The target is a rhodanese domain-containing protein from Coprobacillaceae, possibly a single domain of it. Its site spans helices, strands and loops, and combines exposed backbone, a hydrophobic patch and acidic side chains. The binder is an antibody Fv.

Target sequence: MLFGKKDIIKSKEINEAYKEFEEDTSIILLCVDEQVTFDECHPVGAQCFPLRIIEDEAKKMLDKDLKYYVYALRKGTSYTAAKKLVKLGYDAYDLGSSIPFRGPEEGFHKKNRKKRKK

Starting design: VH: EVQLVQSGAEVKKPGESLKISCKGSGYNFARLEVGWVRQMPGKGLEWMGDILPRISKTTYSEKFKVQVTISADKSISTAYLQWSSLKASDTAMYYCARLSSGSIGTNNIHMQYWGQGTLVTVSS VL: DIVMTQTPLSLSVTPGQPASISCRSSQSLVDFLGNTALHWYLQKPGQSPQLLIYKASLRQSGVPDRFSGSGSGTDFTLKISRVEAEDVGVYYCSQSLQLPYTFGQGTKVEIK

Here is the predicted structure of the unmutated complex.
Amino acid sequence: MLFGKKDIIKSKEINEAYKEFEEDTSIILLCVDEQVTFDECHPVGAQCFPLRIIEDEAKKMLDKDLKYYVYALRKGTSYTAAKKLVKLGYDAYDLGSSIPFRGPEEGFHKKNRKKRKK
Amino acid sequence: EVQLVQSGAEVKKPGESLKISCKGSGYNFARLEVGWVRQMPGKGLEWMGDILPRISKTTYSEKFKVQVTISADKSISTAYLQWSSLKASDTAMYYCARLSSGSIGTNNIHMQYWGQGTLVTVSS
Amino acid sequence: DIVMTQTPLSLSVTPGQPASISCRSSQSLVDFLGNTALHWYLQKPGQSPQLLIYKASLRQSGVPDRFSGSGSGTDFTLKISRVEAEDVGVYYCSQSLQLPYTFGQGTKVEIK
């Protein structure tokens, strides 16, 4: 194979990524869902930047010196956003879905994902 | 749980300096803005400014920009509001508040958790 | 600056009855993403303000569902479906669309 595809989008598991985010101030936790989904529930410290606006607004609003950990409710949305950011020259990682996230959350429908019988 | 604990009440004379503090706990202090709000006796609320500790980015109300300095020390999870020379008109209750997680490119943020307030009295 | 105007400035309510507070902004509070930058706070006697409603209609965690917010553009309403004794205090609307962030004058709610 003379020319293989080697542009695999970097990925991390969201809970491991969140620990790194908490320790490294150069990392931005980027929610790429629409604002209404973000407002329902999001990891504490995440920032909303919908996939819909990435191509038009990223160069105006995002800093290329930062590292972007990208998530969404659905894996496809997260992957597509991370791919667009990488194509635009940003250092981006695909975290996939927020569903397995177990860290601290905020929003008007936040979930208690750490509740267990002891 | 998110908590903001402010330094105690102050009684000062005009011309004295003052630095009051707001210690945040139960969240990643560096990642979320801390705002300062003044409430003069018998009056409503006034936004003074805020700081994002991660990058020491301050935003001031023009009314307060030359009157106070907002700062933070990430290593001890503490934000500060300070005056170099107090005036009698600085007599007020001062609140800190942790601002919401927001969207990149908008100012649409709200003050989710509030400190208990610091009463500052300046009289001769 | 965006001016926030509340009416009424004072309100006496019989326990169990509804209450309604109006807030008007001097310009639209809708941002470029379509969100409304209008928030409501309650300051109970001797306490710090606490967030009740954000983005016009979303309840903060722990706020009872008898509190609801509505409105769009420049005209907003906070409603309390059945006022309880613990609801006394001063209610403030606030905008965060543009700097400086500004508050309404406050509405004092009392039990009669």
């Amino acid at each position: 194979m003379l020319f293989g595809k080697k542009d695999i989008i970097k990925s991390k598991e969201i809970n491991e990524a969140y620990k790194e985010f908490e320790e490294d101030t150069s990392i931005i936790l980027l929610c790429v869902d629409e604002q209404v989904t973000f407002d329902e529930c999001h990891p504490v410290g995440a920032q909303c930047f919908p996939l819909r606006i990435i191509e038009d607004e990223a160069k105006k609003m995002l800093d290329k010196d930062l590292k972007y950990y990208v998530y969404a409710l659905r894996k496809g949305t997260s992957y597509t956003a991370a791919k667009k950011l990488v194509k635009l020259g940003y250092d981006a990682y695909d975290l996939g879905s927020s569903i397995p996230f177990r860290g601290p959350e905020e929003g008007f429908h936040k979930k208690n994902r750490k509740k267990r019988k002891k | 749980e998110v908590q903001l604990v402010q330094s105690g009440a102050e009684v000062k004379k005009p011309g004295e300096s003052l630095k009051i503090s707001c210690k945040g706990s139960g969240y990643n202090f560096a990642r979320l803005e801390v705002g300062w709000v003044r409430q003069m006796p018998g009056k409503g609320l006034e936004w003074m400014g805020d700081i994002l500790p991660r990058i020491s980015k301050t935003t001031y109300s023009e009314k307060f920009k030359v009157q106070v300095t907002i700062s933070a020390d990430k290593s001890i999870s503490t934000a500060y509001l300070q005056w170099s020379s107090l005036k009698a008109s600085d007599t007020a209750m001062y609140y800190c508040a942790r601002l919401s997680s927001g969207s990149i490119g908008t100012n649409n943020i709200h003050m989710q958790y509030w400190g208990q307030g610091t009463l500052v009295t300046v009289s001769s | 600056d965006i001016v926030m105007t509340q009416t009424p400035l004072s309100l006496s309510v019989t326990p169990g009855q509804p209450a309604s507070i109006s807030c008007r902004s001097s310009q639209s509070l809708v941002d470029f993403l379509g969100n409304t930058a209008l928030h409501w706070y309650l300051q109970k006697p001797g306490q710090s303000p606490q967030l009740l409603i954000y983005k016009a209609s979303l309840r903060q965690s722990g706020v009872p569902d008898r509190f609801s917010g509505s409105g769009s553009g420049t005209d907003f309403t906070l409603k309390i479906s059945r006022v309880e004794a613990e609801d006394v205090g001063v209610y403030y609307c606030s905008q965060s669309l543009q700097l400086p962030y500004t508050f309404g004058q406050g509405t004092k709610v009392e039990i009669k």

Binder residues are marked HC (heavy chain) or LC (light chain), and unmarked residues belong to the target. Numbering is sequential along each chain. All structures and outcomes here are computed rather than measured. Each variant is built on and compared with the reference, the best design up to that point.

## Variant 1: LC N35T

LC N35T, in CDR-L1, is favored by the calculation and becomes the reference. Threonine lies against Gln35, as asparagine did, while LC Phe32 gains contact with Ile53 and LC Leu33 with Pro50. The benefit may therefore come from how the branched side chain positions its loop.

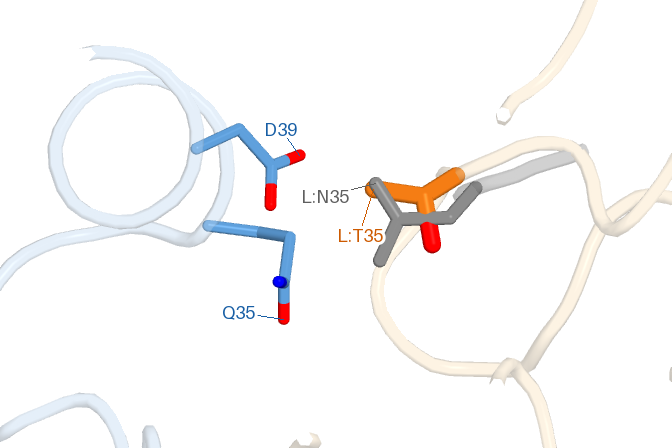
LC N35T beside Gln35 and Asp39, with the old side chain gray, the new one orange and target residues blue. Dashes in these pictures mark polar contacts in a single prediction; the description keeps to bonds found in a majority of the models.

## Variant 2: HC R31E

HC R31E, in CDR-H1, comes out far behind in the prediction. Arginine hydrogen-bonds to the backbone of Phe21, Asp24 and Ile27, whereas glutamate only rests against Phe21. A carboxylate cannot donate hydrogen bonds to backbone carbonyls, which probably contributes to the loss.

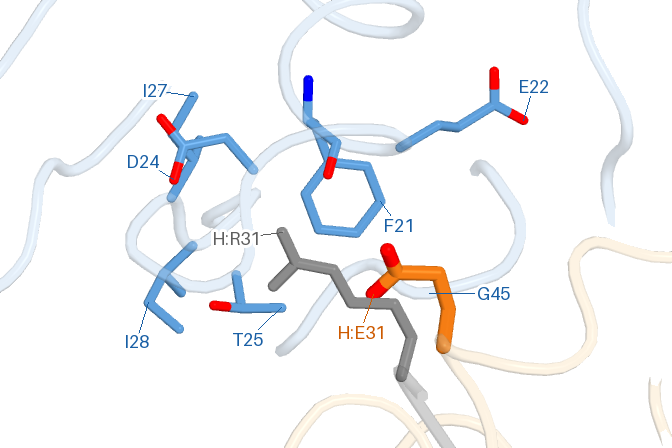
HC R31E with Phe21, Asp24, Thr25 and Ile27.

## Variant 3: HC L32F

The calculation favors HC L32F, and this CDR-H1 substitution is carried forward. Leucine only grazes Val44 and Gly45, but the broad phenylalanine ring settles against both, plausibly suiting the surface left open at glycine. HC Ser101 also shifts its hydrogen bond from the backbone of Gly45 to that of Ala46 and loses its packing with His42, while LC Leu33 eases away from Pro50.

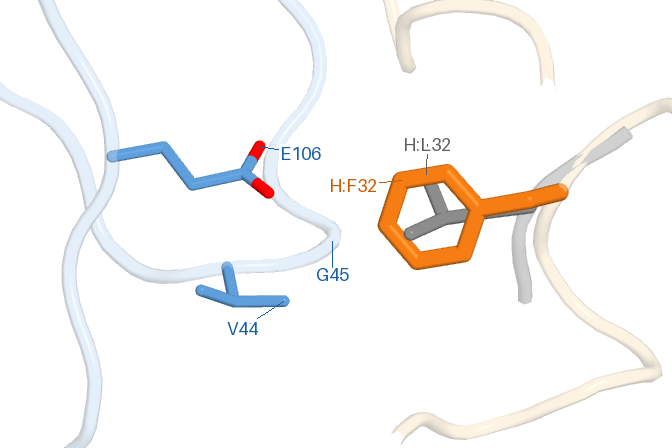
HC L32F with Val44, Gly45 and Glu106.

## Variant 4: LC F32I

In CDR-L1, LC F32I is disfavored. Phenylalanine spans Ile53 and Met61, while isoleucine only brushes Met61. Renewed contact between LC Leu33 and Pro50 does not compensate, suggesting that this nonpolar surface calls for the reach of the ring.

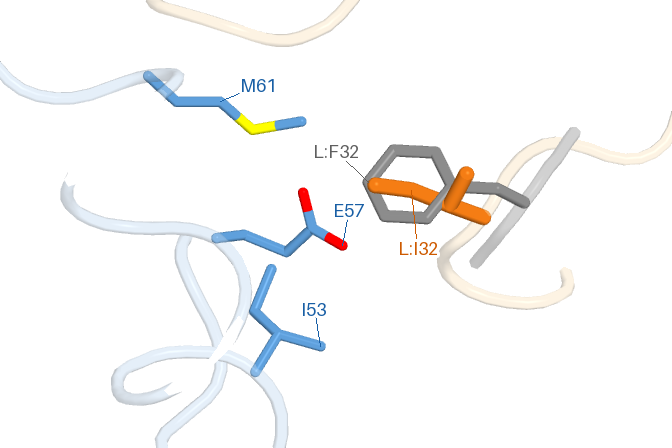
LC F32I with Ile53, Glu57 and Met61.

## Variant 5: LC Y54F

The framework substitution LC Y54F leaves the prediction essentially unchanged and is not adopted. Tyrosine lightly touches Asp39, Gly107 and Phe108, and phenylalanine sits more firmly against Phe108. The hydroxyl appears dispensable.

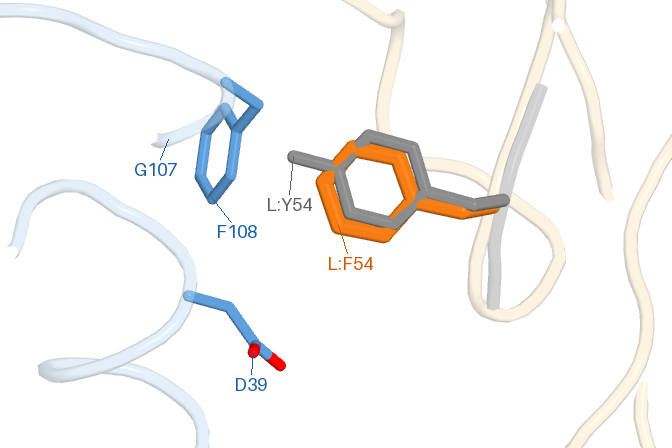
LC Y54F with Asp39, Gly107 and Phe108.

## Variant 6: HC I104W

HC I104W, in CDR-H3, is strongly disfavored. Like isoleucine, tryptophan contacts Gln47, Phe49, Met61 and Leu62 and keeps the main-chain hydrogen bond with Cys48. The contacts do not explain the result, although the bulky indole may strain the fit.

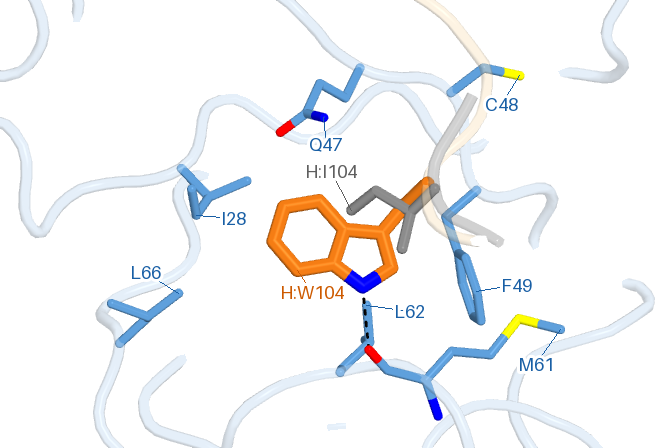
HC I104W with Gln47, Cys48, Phe49, Met61 and Leu62.

## Variant 7: HC I104Y

HC I104Y comes out behind the reference. Tyrosine keeps the Cys48 backbone bond and reaches Ile28 and Leu30, but gives up Met61. Nearby, HC Ser101 gains a backbone hydrogen bond to Gln47, and HC Ser103 loses its packing with Cys48. The ring seems to be accommodated at a cost to the original fit.

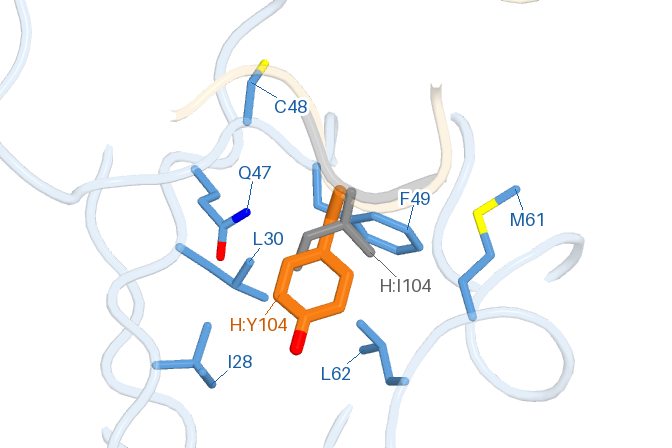
HC I104Y with Ile28, Leu30, Phe49 and Met61.

## Variant 8: HC I104L

The calculation disfavors HC I104L, so isoleucine stays. Leucine retains Gln47, Phe49 and the Cys48 bond, but exchanges Met61 and Leu62 for Leu30. Because the side chains are isomers, the patch appears to select for shape as well as size.

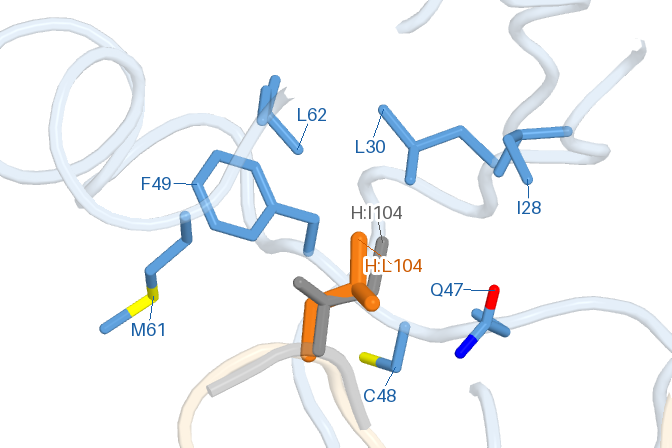
HC I104L with Leu30, Phe49, Met61 and Leu62.

## Variant 9: HC F32I

HC F32I falls far behind in the prediction. The ring's contact with Val44 and Gly45 shrinks to a faint touch on Val44, and HC Ser101 loses its bond to the Ala46 backbone. As with the original leucine, a branched aliphatic side chain seems unable to cover this loop.

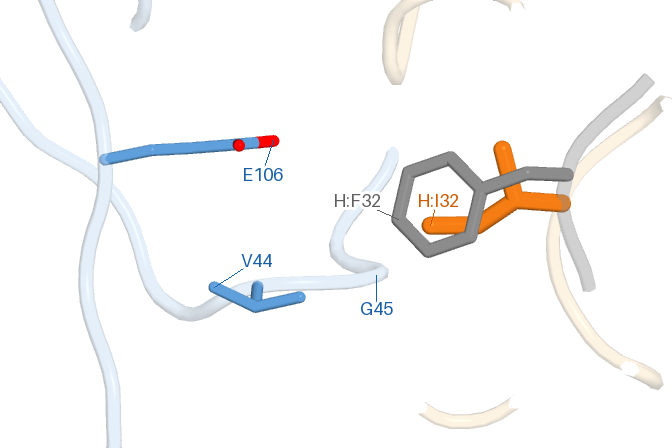
HC F32I with Val44, Gly45 and Glu106.

## Variant 10: HC R31Q

HC R31Q is heavily disfavored by the calculation. Glutamine still bonds to the backbone of Asp24 and Ile27 and lies against Phe21 and Thr25, but the hydrogen bond to Phe21 is gone. Together with the glutamate result, this suggests a need for arginine's full set of donors, its positive charge, or both.

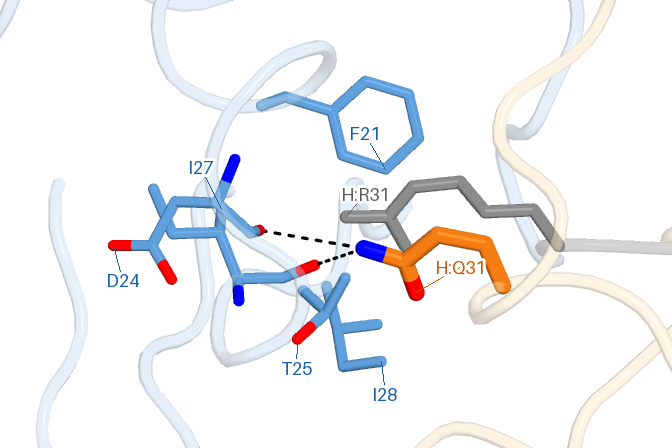
HC R31Q with Phe21, Asp24, Thr25 and Ile27.

## Variant 11: HC G105I

HC G105I, in CDR-H3, comes out level with the reference, which keeps glycine. Where glycine only skims Met61, isoleucine engages Ile53, Glu57 and Met61, and LC Leu33 gains Gln35 and Pro50. However, LC Phe32 loses Ile53, and HC Ser103 trades its Gln35 bond and Cys48 packing for a bond to the Cys48 backbone. The gains and losses may cancel.

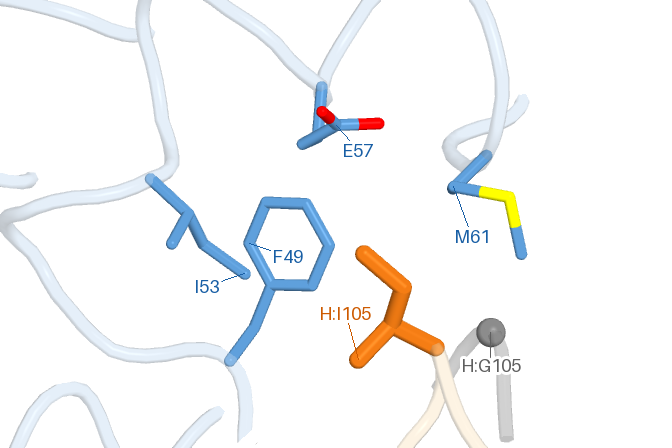
HC G105I with Phe49, Ile53, Glu57 and Met61.

## Variant 12: LC K55W

The prediction places LC K55W, in CDR-L2, far behind. Both side chains lie against Asp39, but only lysine forms a salt bridge with it. Losing that charge pair is the likely cause, and added contact between LC Leu33 and Pro50 does not offset it.

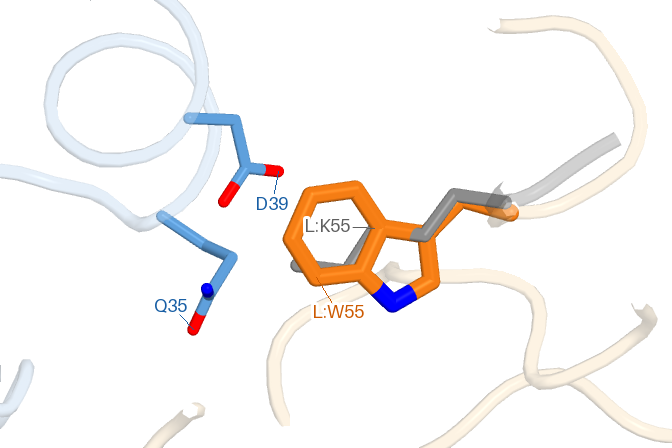
LC K55W with Gln35 and Asp39.

## Variant 13: HC S101W

In CDR-H3, HC S101W is strongly disfavored. Serine's bond to the Ala46 backbone gives way to packing and a hydrogen bond with Gln47. Meanwhile HC Phe32 loses Val44 and Gly45, and HC Ser103 loses its packing with Cys48, suggesting that the large ring displaces its neighbors.

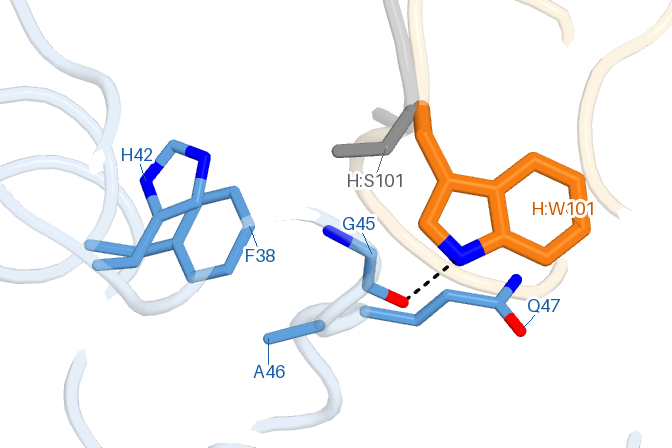
HC S101W with His42, Gly45, Ala46 and Gln47.

## Variant 14: LC S61N

LC S61N, in CDR-L2, is neutral in the calculation and is not kept. Serine scarcely reaches Lys110, whereas asparagine rests against it and hydrogen-bonds to the Gly107 backbone. Why these additions bring no predicted gain is unclear from the contacts.

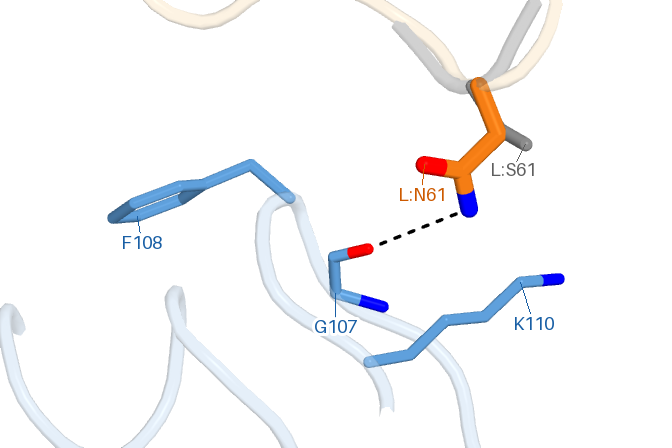
LC S61N with Gly107, Phe108 and Lys110.

## Variant 15: LC Y54S

LC Y54S comes out behind. Tyrosine's light contacts with Asp39, Gly107 and Phe108 disappear, and serine makes no lasting ones. Since phenylalanine is tolerated here, the ring probably matters, either by filling space at the interface or by supporting nearby loops.

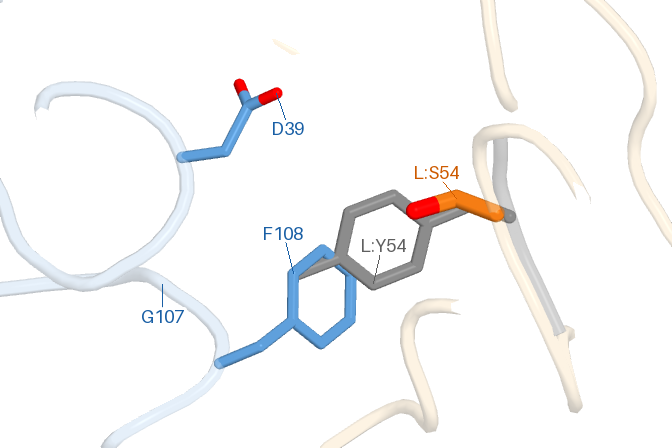
LC Y54S with Asp39, Gly107 and Phe108.

## Variant 16: HC I109Y

HC I109Y, in CDR-H3, comes out ahead and becomes the reference. Isoleucine has no persistent contact with the target, and tyrosine only grazes Gln47. So little contact hardly explains the gain, and the ring may instead help to hold the loop in shape.

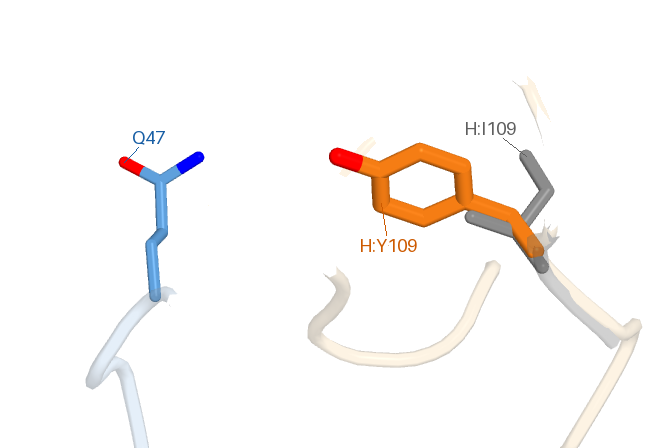
HC I109Y with Gln47.

## Variant 17: HC S101T

HC S101T makes no appreciable difference to the prediction, and serine is retained. In the current reference, serine sits loosely among Phe38, His42, Gly45, Ala46 and Glu106. Threonine meets Gly45 more closely and bonds to the Ala46 backbone. There appears to be room for an extra methyl group, though not for an indole.

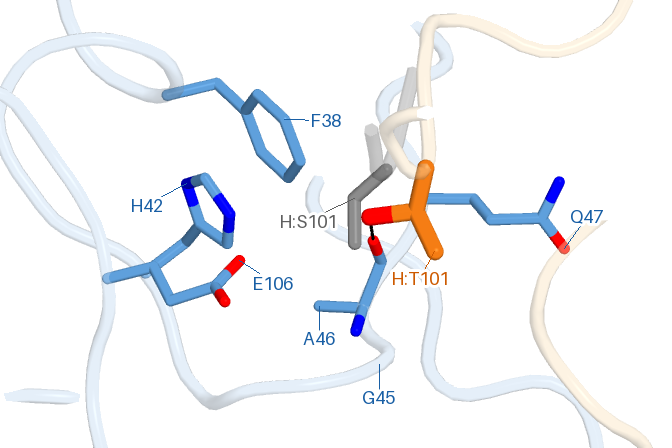
HC S101T with Phe38, His42, Gly45, Ala46 and Glu106.

## Final design and preferences of the target

The best design is variant 16, which combines LC N35T, HC L32F and HC I109Y. It comes out far ahead of the starting design, and its interface is predicted with confidence.

Final sequence: VH: EVQLVQSGAEVKKPGESLKISCKGSGYNFARFEVGWVRQMPGKGLEWMGDILPRISKTTYSEKFKVQVTISADKSISTAYLQWSSLKASDTAMYYCARLSSGSIGTNNYHMQYWGQGTLVTVSS VL: DIVMTQTPLSLSVTPGQPASISCRSSQSLVDFLGTTALHWYLQKPGQSPQLLIYKASLRQSGVPDRFSGSGSGTDFTLKISRVEAEDVGVYYCSQSLQLPYTFGQGTKVEIK

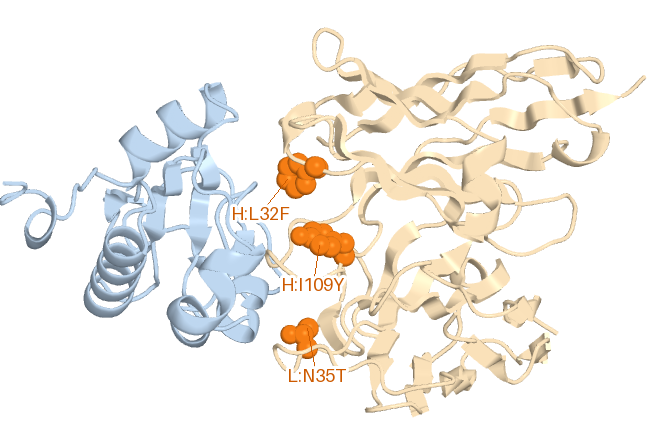
The final complex, with the target pale blue, the binder pale orange and side chains that differ from the start as orange spheres.

The predictions favor a CDR-H3 that pairs with the Cys48 backbone through HC Gly102 and HC Ile104, with the isoleucine side chain fitted against Phe49, Met61 and Leu62. They favor phenylalanine at HC 32 over Val44 and Gly45, and at LC 32 across Ile53 and Met61. Among polar contacts, they favor HC Arg31 at the backbone of Phe21, Asp24 and Ile27, and LC Lys55 opposite Asp39. HC Arg98 also forms a modelled salt bridge with Glu106, although no variant tests it. The preferred supporting residues are threonine at LC 35, tyrosine at HC 109, an aromatic ring at LC 54 and a small hydroxyl side chain at HC 101.

The predictions argue against replacing HC Arg31 or LC Lys55 with neutral or acidic residues, exchanging the interface rings for smaller side chains, reshaping HC Ile104 or crowding HC 101. Extra contacts alone, as at HC 105 and LC 61, do not ensure better predicted binding.